Biochemist: The target is the lysozyme inhibitor LprI-like N-terminal domain-containing protein from Advenella kashmirensis.

Target sequence: MVFAYPGNESYAATQGDMNQAANTDYKKADARLNKVYREVLNKLEASQKTDLKAAQNAWIQYRDLDCKFQSSGAQGGSIQAMLVAGCLTDKTKARADELNTLLQCQEGDVSCVTAP

Starting binder: MPITEERVSKMSTKEIVKMAEEIFEKGDVERAKELKEALLRYIKNNELSSIRHGVGKRIARILEWFLAIMAQ

Co-folded model of the target and the binder:
Amino acid sequence: MVFAYPGNESYAATQGDMNQAANTDYKKADARLNKVYREVLNKLEASQKTDLKAAQNAWIQYRDLDCKFQSSGAQGGSIQAMLVAGCLTDKTKARADELNTLLQCQEGDVSCVTAP
Amino acid sequence: MPITEERVSKMSTKEIVKMAEEIFEKGDVERAKELKEALLRYIKNNELSSIRHGVGKRIARILEWFLAIMAQ
């Protein structure tokens, strides 16, 4: 069935498209974080890998809880899921940026855990 | 009544969310533009407000998607 009605879309259909946009943004941020995370792990010694994995797991739990909290003003509303997803996206991008700085370490930089 | 940066600065997060939901429900493209611009101005002028800045930014992003969809 062709559904092209000029100016007559329901909110349910528009909400679905907005939810898909939010999901696409999150998947992109998540993929970038996973890539950077793997690259950092590849530069670490075994004990450092263990520490980073533990830190990352704790960070994921924090992110999920904090985004639920930050989005609580929309609880029970039609855009709550999109606000949670947007928060997850924003924090995931920030974490990827933070980890990416570890790939930019110069030799001899004692403040950088991955510096030779 | 226009949706201004000043009006948004006086609203709680719940009130802004409810306004956005009513805009989406009614398909009100003009009010969507107003709210998005008011939020972006508020965020730009209040860069030190951490949680409110984040929620407002995300509502503005949702409004941008709504406007893009309605333009199709």

Structural biologist: All structures here are computer models, and their effects on binding are predicted rather than measured.

Biochemist: Would the first trial, F66I with M70A in binder helix 4, alter binding?

Structural biologist: Essentially not, by prediction, so the starting design stays. I66 keeps the target's M18 but loses its T14, while position 70 only grazes the target either way. A smaller hydrophobic residue seems tolerable at 66.

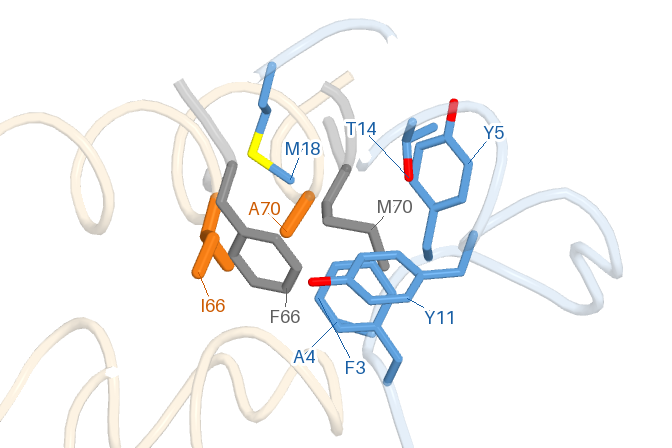
F66I and M70A near target Y5, T14 and M18, with old side chains gray, new ones orange and target residues blue. Dashes in these pictures mark polar contacts in a single prediction; only those that persist from model to model count as bonds in the text.

Biochemist: Is F24I in helix 2, with H53D in helix 4, stronger, weaker or unchanged?

Structural biologist: Stronger in the model, and both changes carry forward. I24 still packs against target Y11 and M18 but gives up I79, and position 53 has no lasting contact before or after. The contacts don't explain the gain.

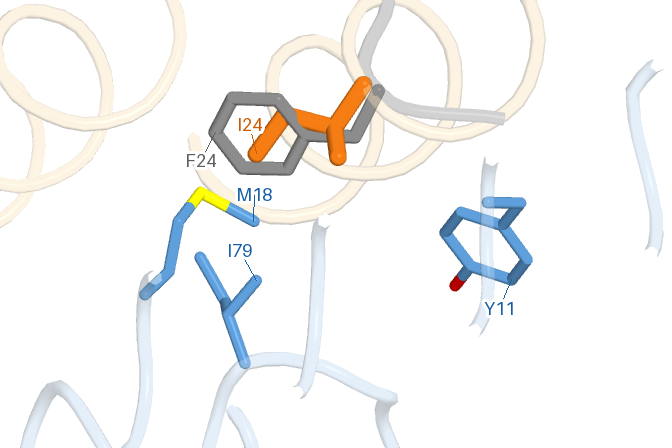
F24I beside target Y11, M18 and I79.

Biochemist: What happens with E21D and R61K?

Structural biologist: Predicted binding weakens, so we keep neither. In helix 2, the shorter D21 hydrogen-bonds to target S78 but loses the packing and backbone hydrogen bond at I79. In helix 4, K61 lacks arginine's salt bridge to target D90. Both charges are preserved, so reach and geometry may matter.

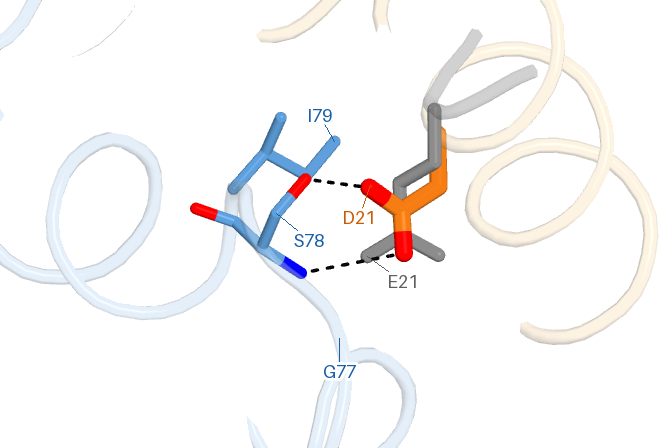
E21D beside target G77, S78 and I79.

Biochemist: Would F66R and I69R bind differently from the best design so far?

Structural biologist: Yes, far more weakly in the model, and both are dropped. R66 still lies against target T14 and M18, but R69 trades D17 and M18 for T14, and binder I24 also loses M18. Charges probably suit that greasy methionine poorly.

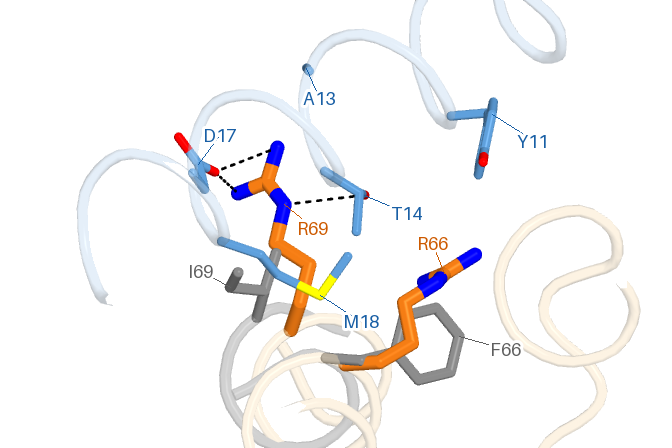
F66R and I69R near target T14, D17 and M18.

Biochemist: How would you classify I62P with W65Y, both in helix 4?

Structural biologist: As a much weaker predicted binder, so it is discarded. P62 retains target I79, M82 and L83. Y65 keeps tryptophan's contacts with target A21 and A22, adding M18 and a hydrogen bond to D25. Those contacts look favorable, so I suspect the proline, which lacks the backbone NH a helix needs.

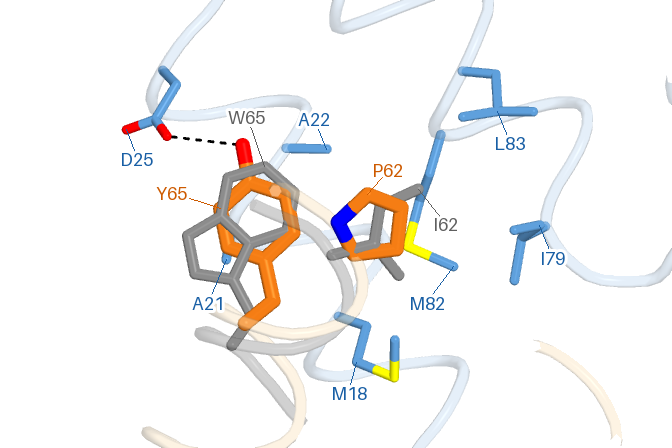
I62P and W65Y near target M18, D25, I79, M82 and L83.

Biochemist: What becomes of binding with I62F and I69S?

Structural biologist: It is predicted to fall sharply, and neither stays. The bulky F62 keeps target M82 and L83 but loses I79. S69 hydrogen-bonds to target D17 but no longer covers M18. Either loss of hydrophobic packing could be responsible.

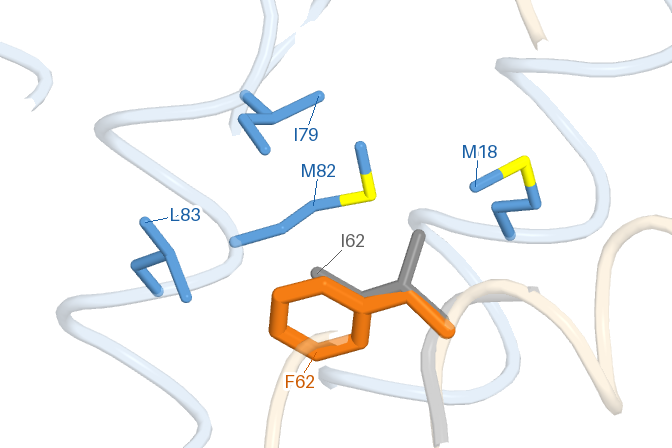
I62F beside target I79, M82 and L83.

Biochemist: Would I59M with W65K make a difference?

Structural biologist: Yes, modelled binding is weaker, so we leave both behind. In helix 4, M59 packs on target I79 and L83, which isoleucine only brushed. K65 gains target M18 and keeps A21 but loses A22. A flexible, charged chain may cover those alanines less well than a ring.

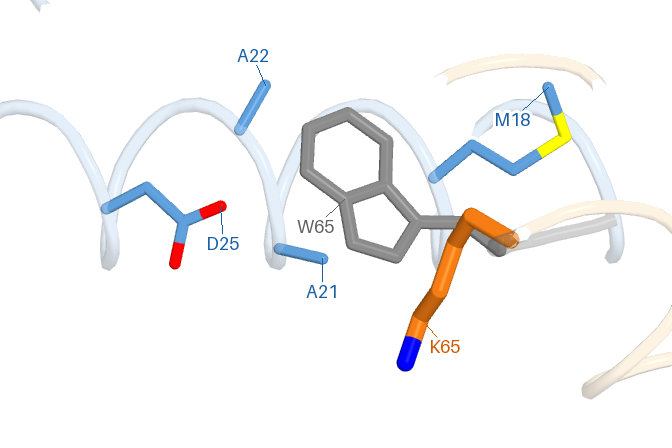
W65K near target M18, A21, A22 and D25.

Biochemist: Where does K36R with W65Y fall: stronger, weaker or unchanged?

Structural biologist: Stronger, by prediction, and this becomes the best design so far. Position 36, in helix 3, has no steady target contact with either residue. Y65 again spans target M18, A21, A22 and D25, hydrogen-bonding to that aspartate. Tyrosine is the likelier contributor, which adds to the suspicion of proline in the earlier trial.

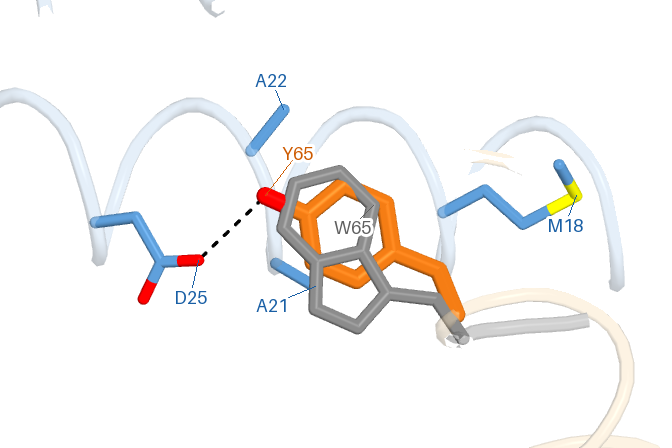
W65Y beside target M18, A21, A22 and D25.

Biochemist: What happens when the binder carries V17A and Y65V?

Structural biologist: Computed binding declines, so both are rejected. In helix 2, A17 keeps target A74 but loses I79. V65 touches only target M18, giving up both alanines and D25. Both replacements seem too short to cover the same surface.

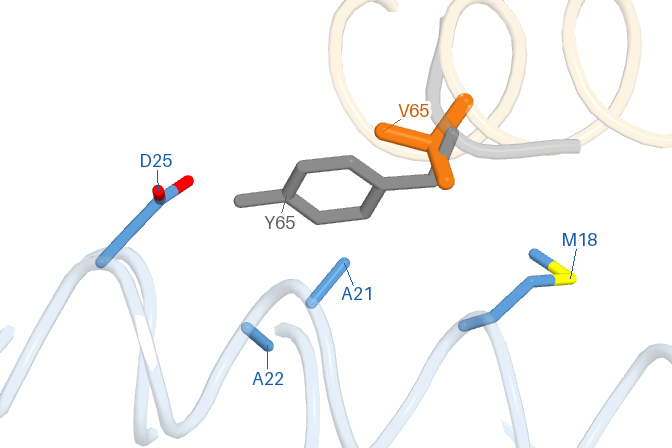
Y65V near target M18, A21, A22 and D25.

Biochemist: Would R58E with Y65H shift binding?

Structural biologist: Yes, it is predicted to be far weaker, and we keep neither. R58, in helix 4, forms a salt bridge with target D90 and a hydrogen bond with Q70. Glutamate loses both and puts a negative charge near D90, probably repelling it. H65 still hydrogen-bonds to target D25 but packs only on A21.

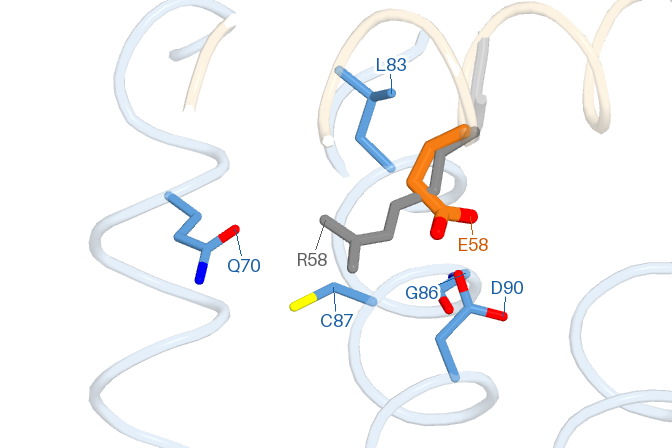
R58E near target Q70, G86, C87 and D90.

Biochemist: Stronger, weaker or level for V55I with I62T?

Structural biologist: Weaker in the model, so the pair is set aside. In helix 4, I55 packs on target L83, which valine merely grazed, while T62 loses L83 and keeps I79 and M82. Threonine's hydroxyl may be unwelcome in that hydrophobic patch.

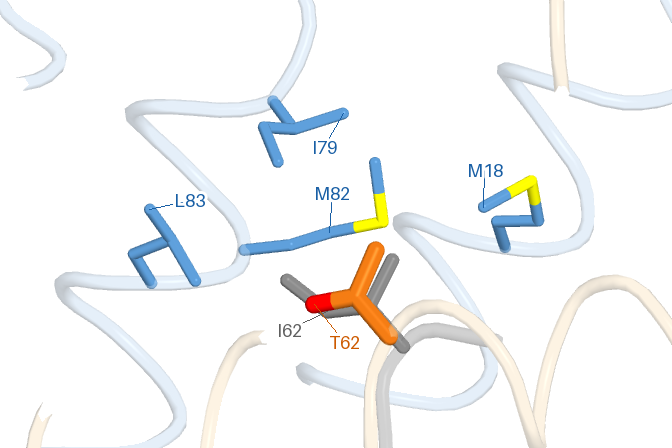
I62T beside target I79, M82 and L83.

Biochemist: What do K14L and E25Y in helix 2 do?

Structural biologist: Predicted binding stays about level, and neither is adopted. L14 only skims target G73, where lysine packed, and Y25 rests on target Y11 as glutamate did. The added hydrophobic surface apparently finds little new to cover.

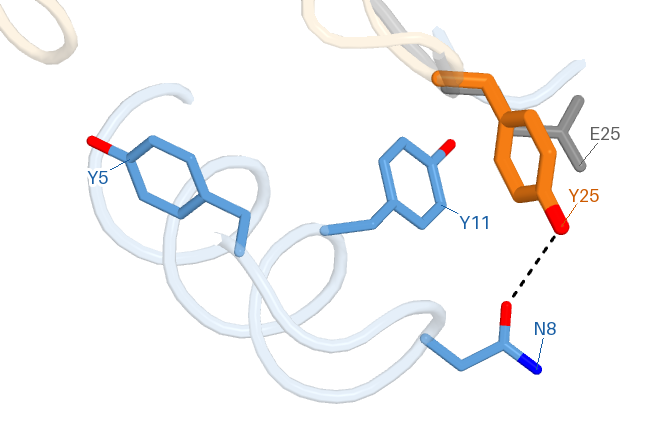
E25Y near target Y5, N8 and Y11.

Biochemist: Would K14R with G56L bind any differently?

Structural biologist: Yes, more strongly by prediction, making it the best design so far. R14 hydrogen-bonds to the backbone of target G73, and binder F66 gains target Y5. L56 makes no steady contact, but replacing glycine might stabilize helix 4. This trial cannot separate the two changes.

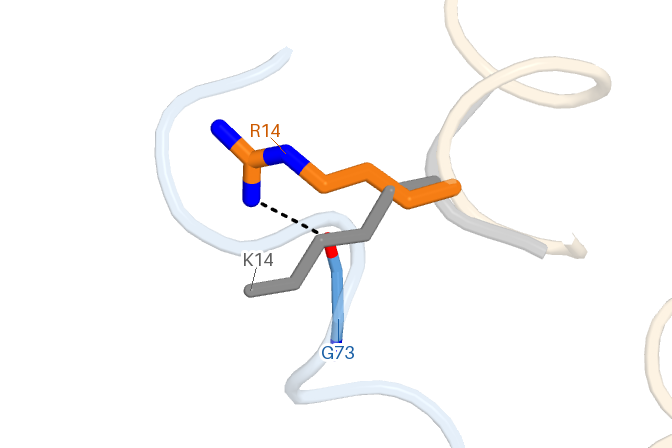
K14R beside target G73.

Biochemist: Which category fits A20V with I62S?

Structural biologist: Weaker, the model suggests, so both go. V20 in helix 2 packs on target I79, which alanine hardly reached, but S62 keeps only M82. Binder E21 also loses its hydrogen bond to the I79 backbone. Serine is probably too small and polar here.

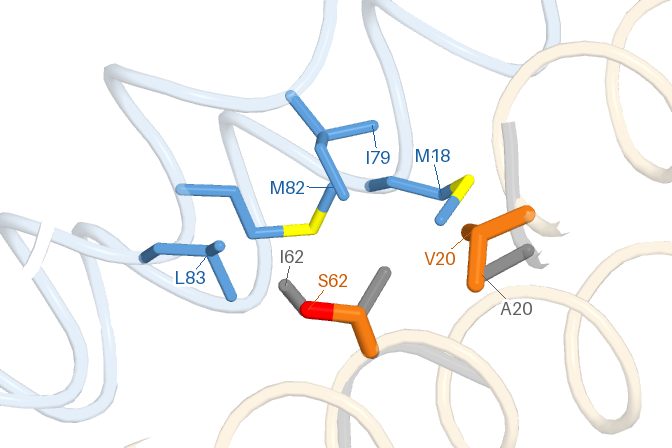
A20V and I62S near target I79, M82 and L83.

Biochemist: How does binding respond to K57R and I62V?

Structural biologist: It is expected to hold about steady, so the best design so far stands. In helix 4, R57 loses lysine's faint contact with target D90. V62 keeps target I79 and M82, while binder I59 picks up L83. Threonine has a similar shape and the same contacts, so valine's nonpolar character may be what counts.

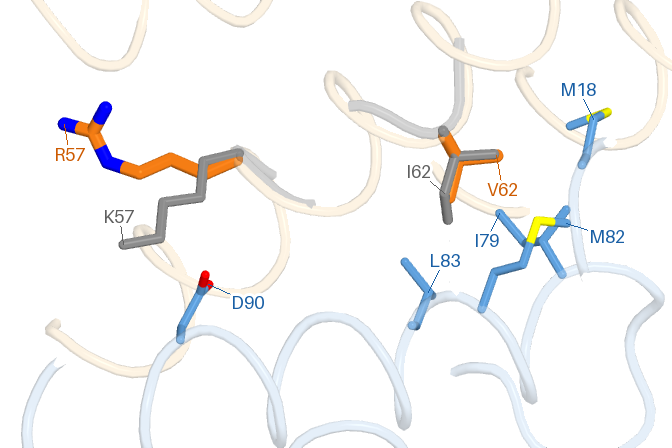
K57R and I62V near target I79, M82, L83 and D90.

Biochemist: Would E25V with K26M, in helix 2, move anything?

Structural biologist: Predicted binding is essentially the same, and neither is kept. V25 still packs on target Y11, while M26 loses lysine's glancing contact with A4 and Y5. Binder I24, F66 and M70 lose Y5 too, so that contact may contribute little.

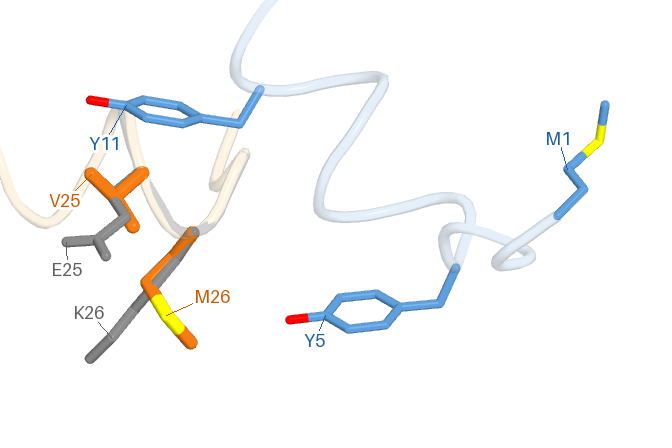
E25V and K26M near target M1, Y5 and Y11.

Biochemist: And R58K with Y65I: stronger, weaker or unchanged?

Structural biologist: Far weaker by prediction, so both are dropped. K58 retains target G86, C87 and the D90 salt bridge, but loses the hydrogen bond to Q70. I65 reaches only target M18. Keeping the positive charge is apparently not enough for this pair, though either change could dominate.

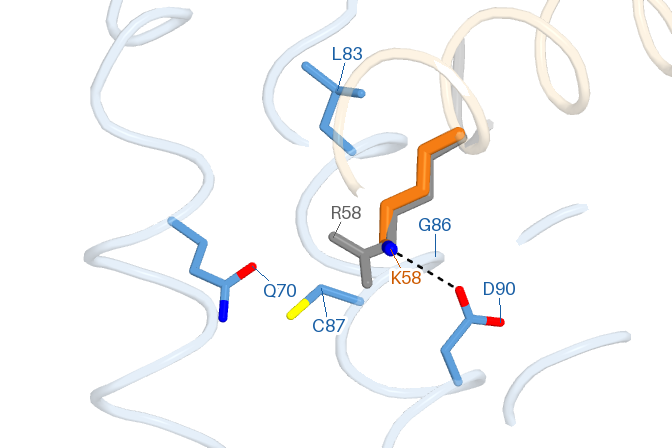
R58K near target Q70, G86, C87 and D90.

Biochemist: Which design is best overall?

Structural biologist: The one carrying K14R, F24I, K36R, H53D, G56L and W65Y. It is predicted to bind far better than the start, with a confidently modelled interface.

Final binder: MPITEERVSKMSTREIVKMAEEIIEKGDVERAKELREALLRYIKNNELSSIRDGVLKRIARILEYFLAIMAQ

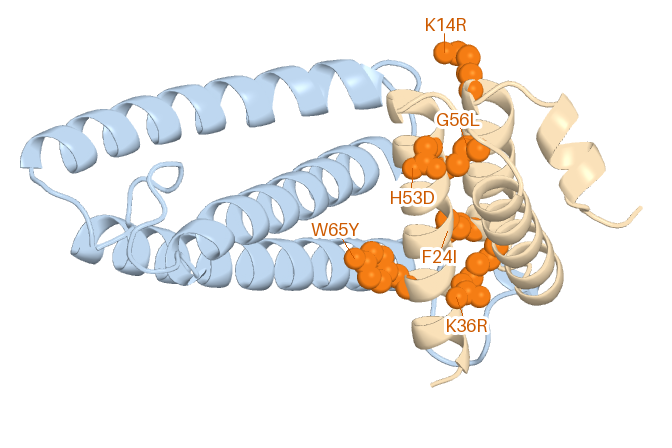
The final complex, with the target pale blue, the binder pale orange and side chains that differ from the start as orange spheres.

Biochemist: What does this target want from a binder?

Structural biologist: Changes came in pairs, so individual preferences are inferences. In binder helix 4, the predictions favor isoleucine or valine at 62 against target I79 and M82, and tyrosine at 65 to cover A21 and A22 while hydrogen-bonding to D25. They favor hydrophobic residues at 66 and 69 over target M18, and arginines at 58 and 61 facing D90.

In helix 2, they favor R14 and E21 for hydrogen bonds to the target backbone, V17 against I79, and I24 against Y11 and M18. Position 25 is permissive. They disfavor proline, aromatic bulk or polar residues at 62, small side chains or lysine at 65, arginines at 66 and 69 together, and negative charge facing target D90.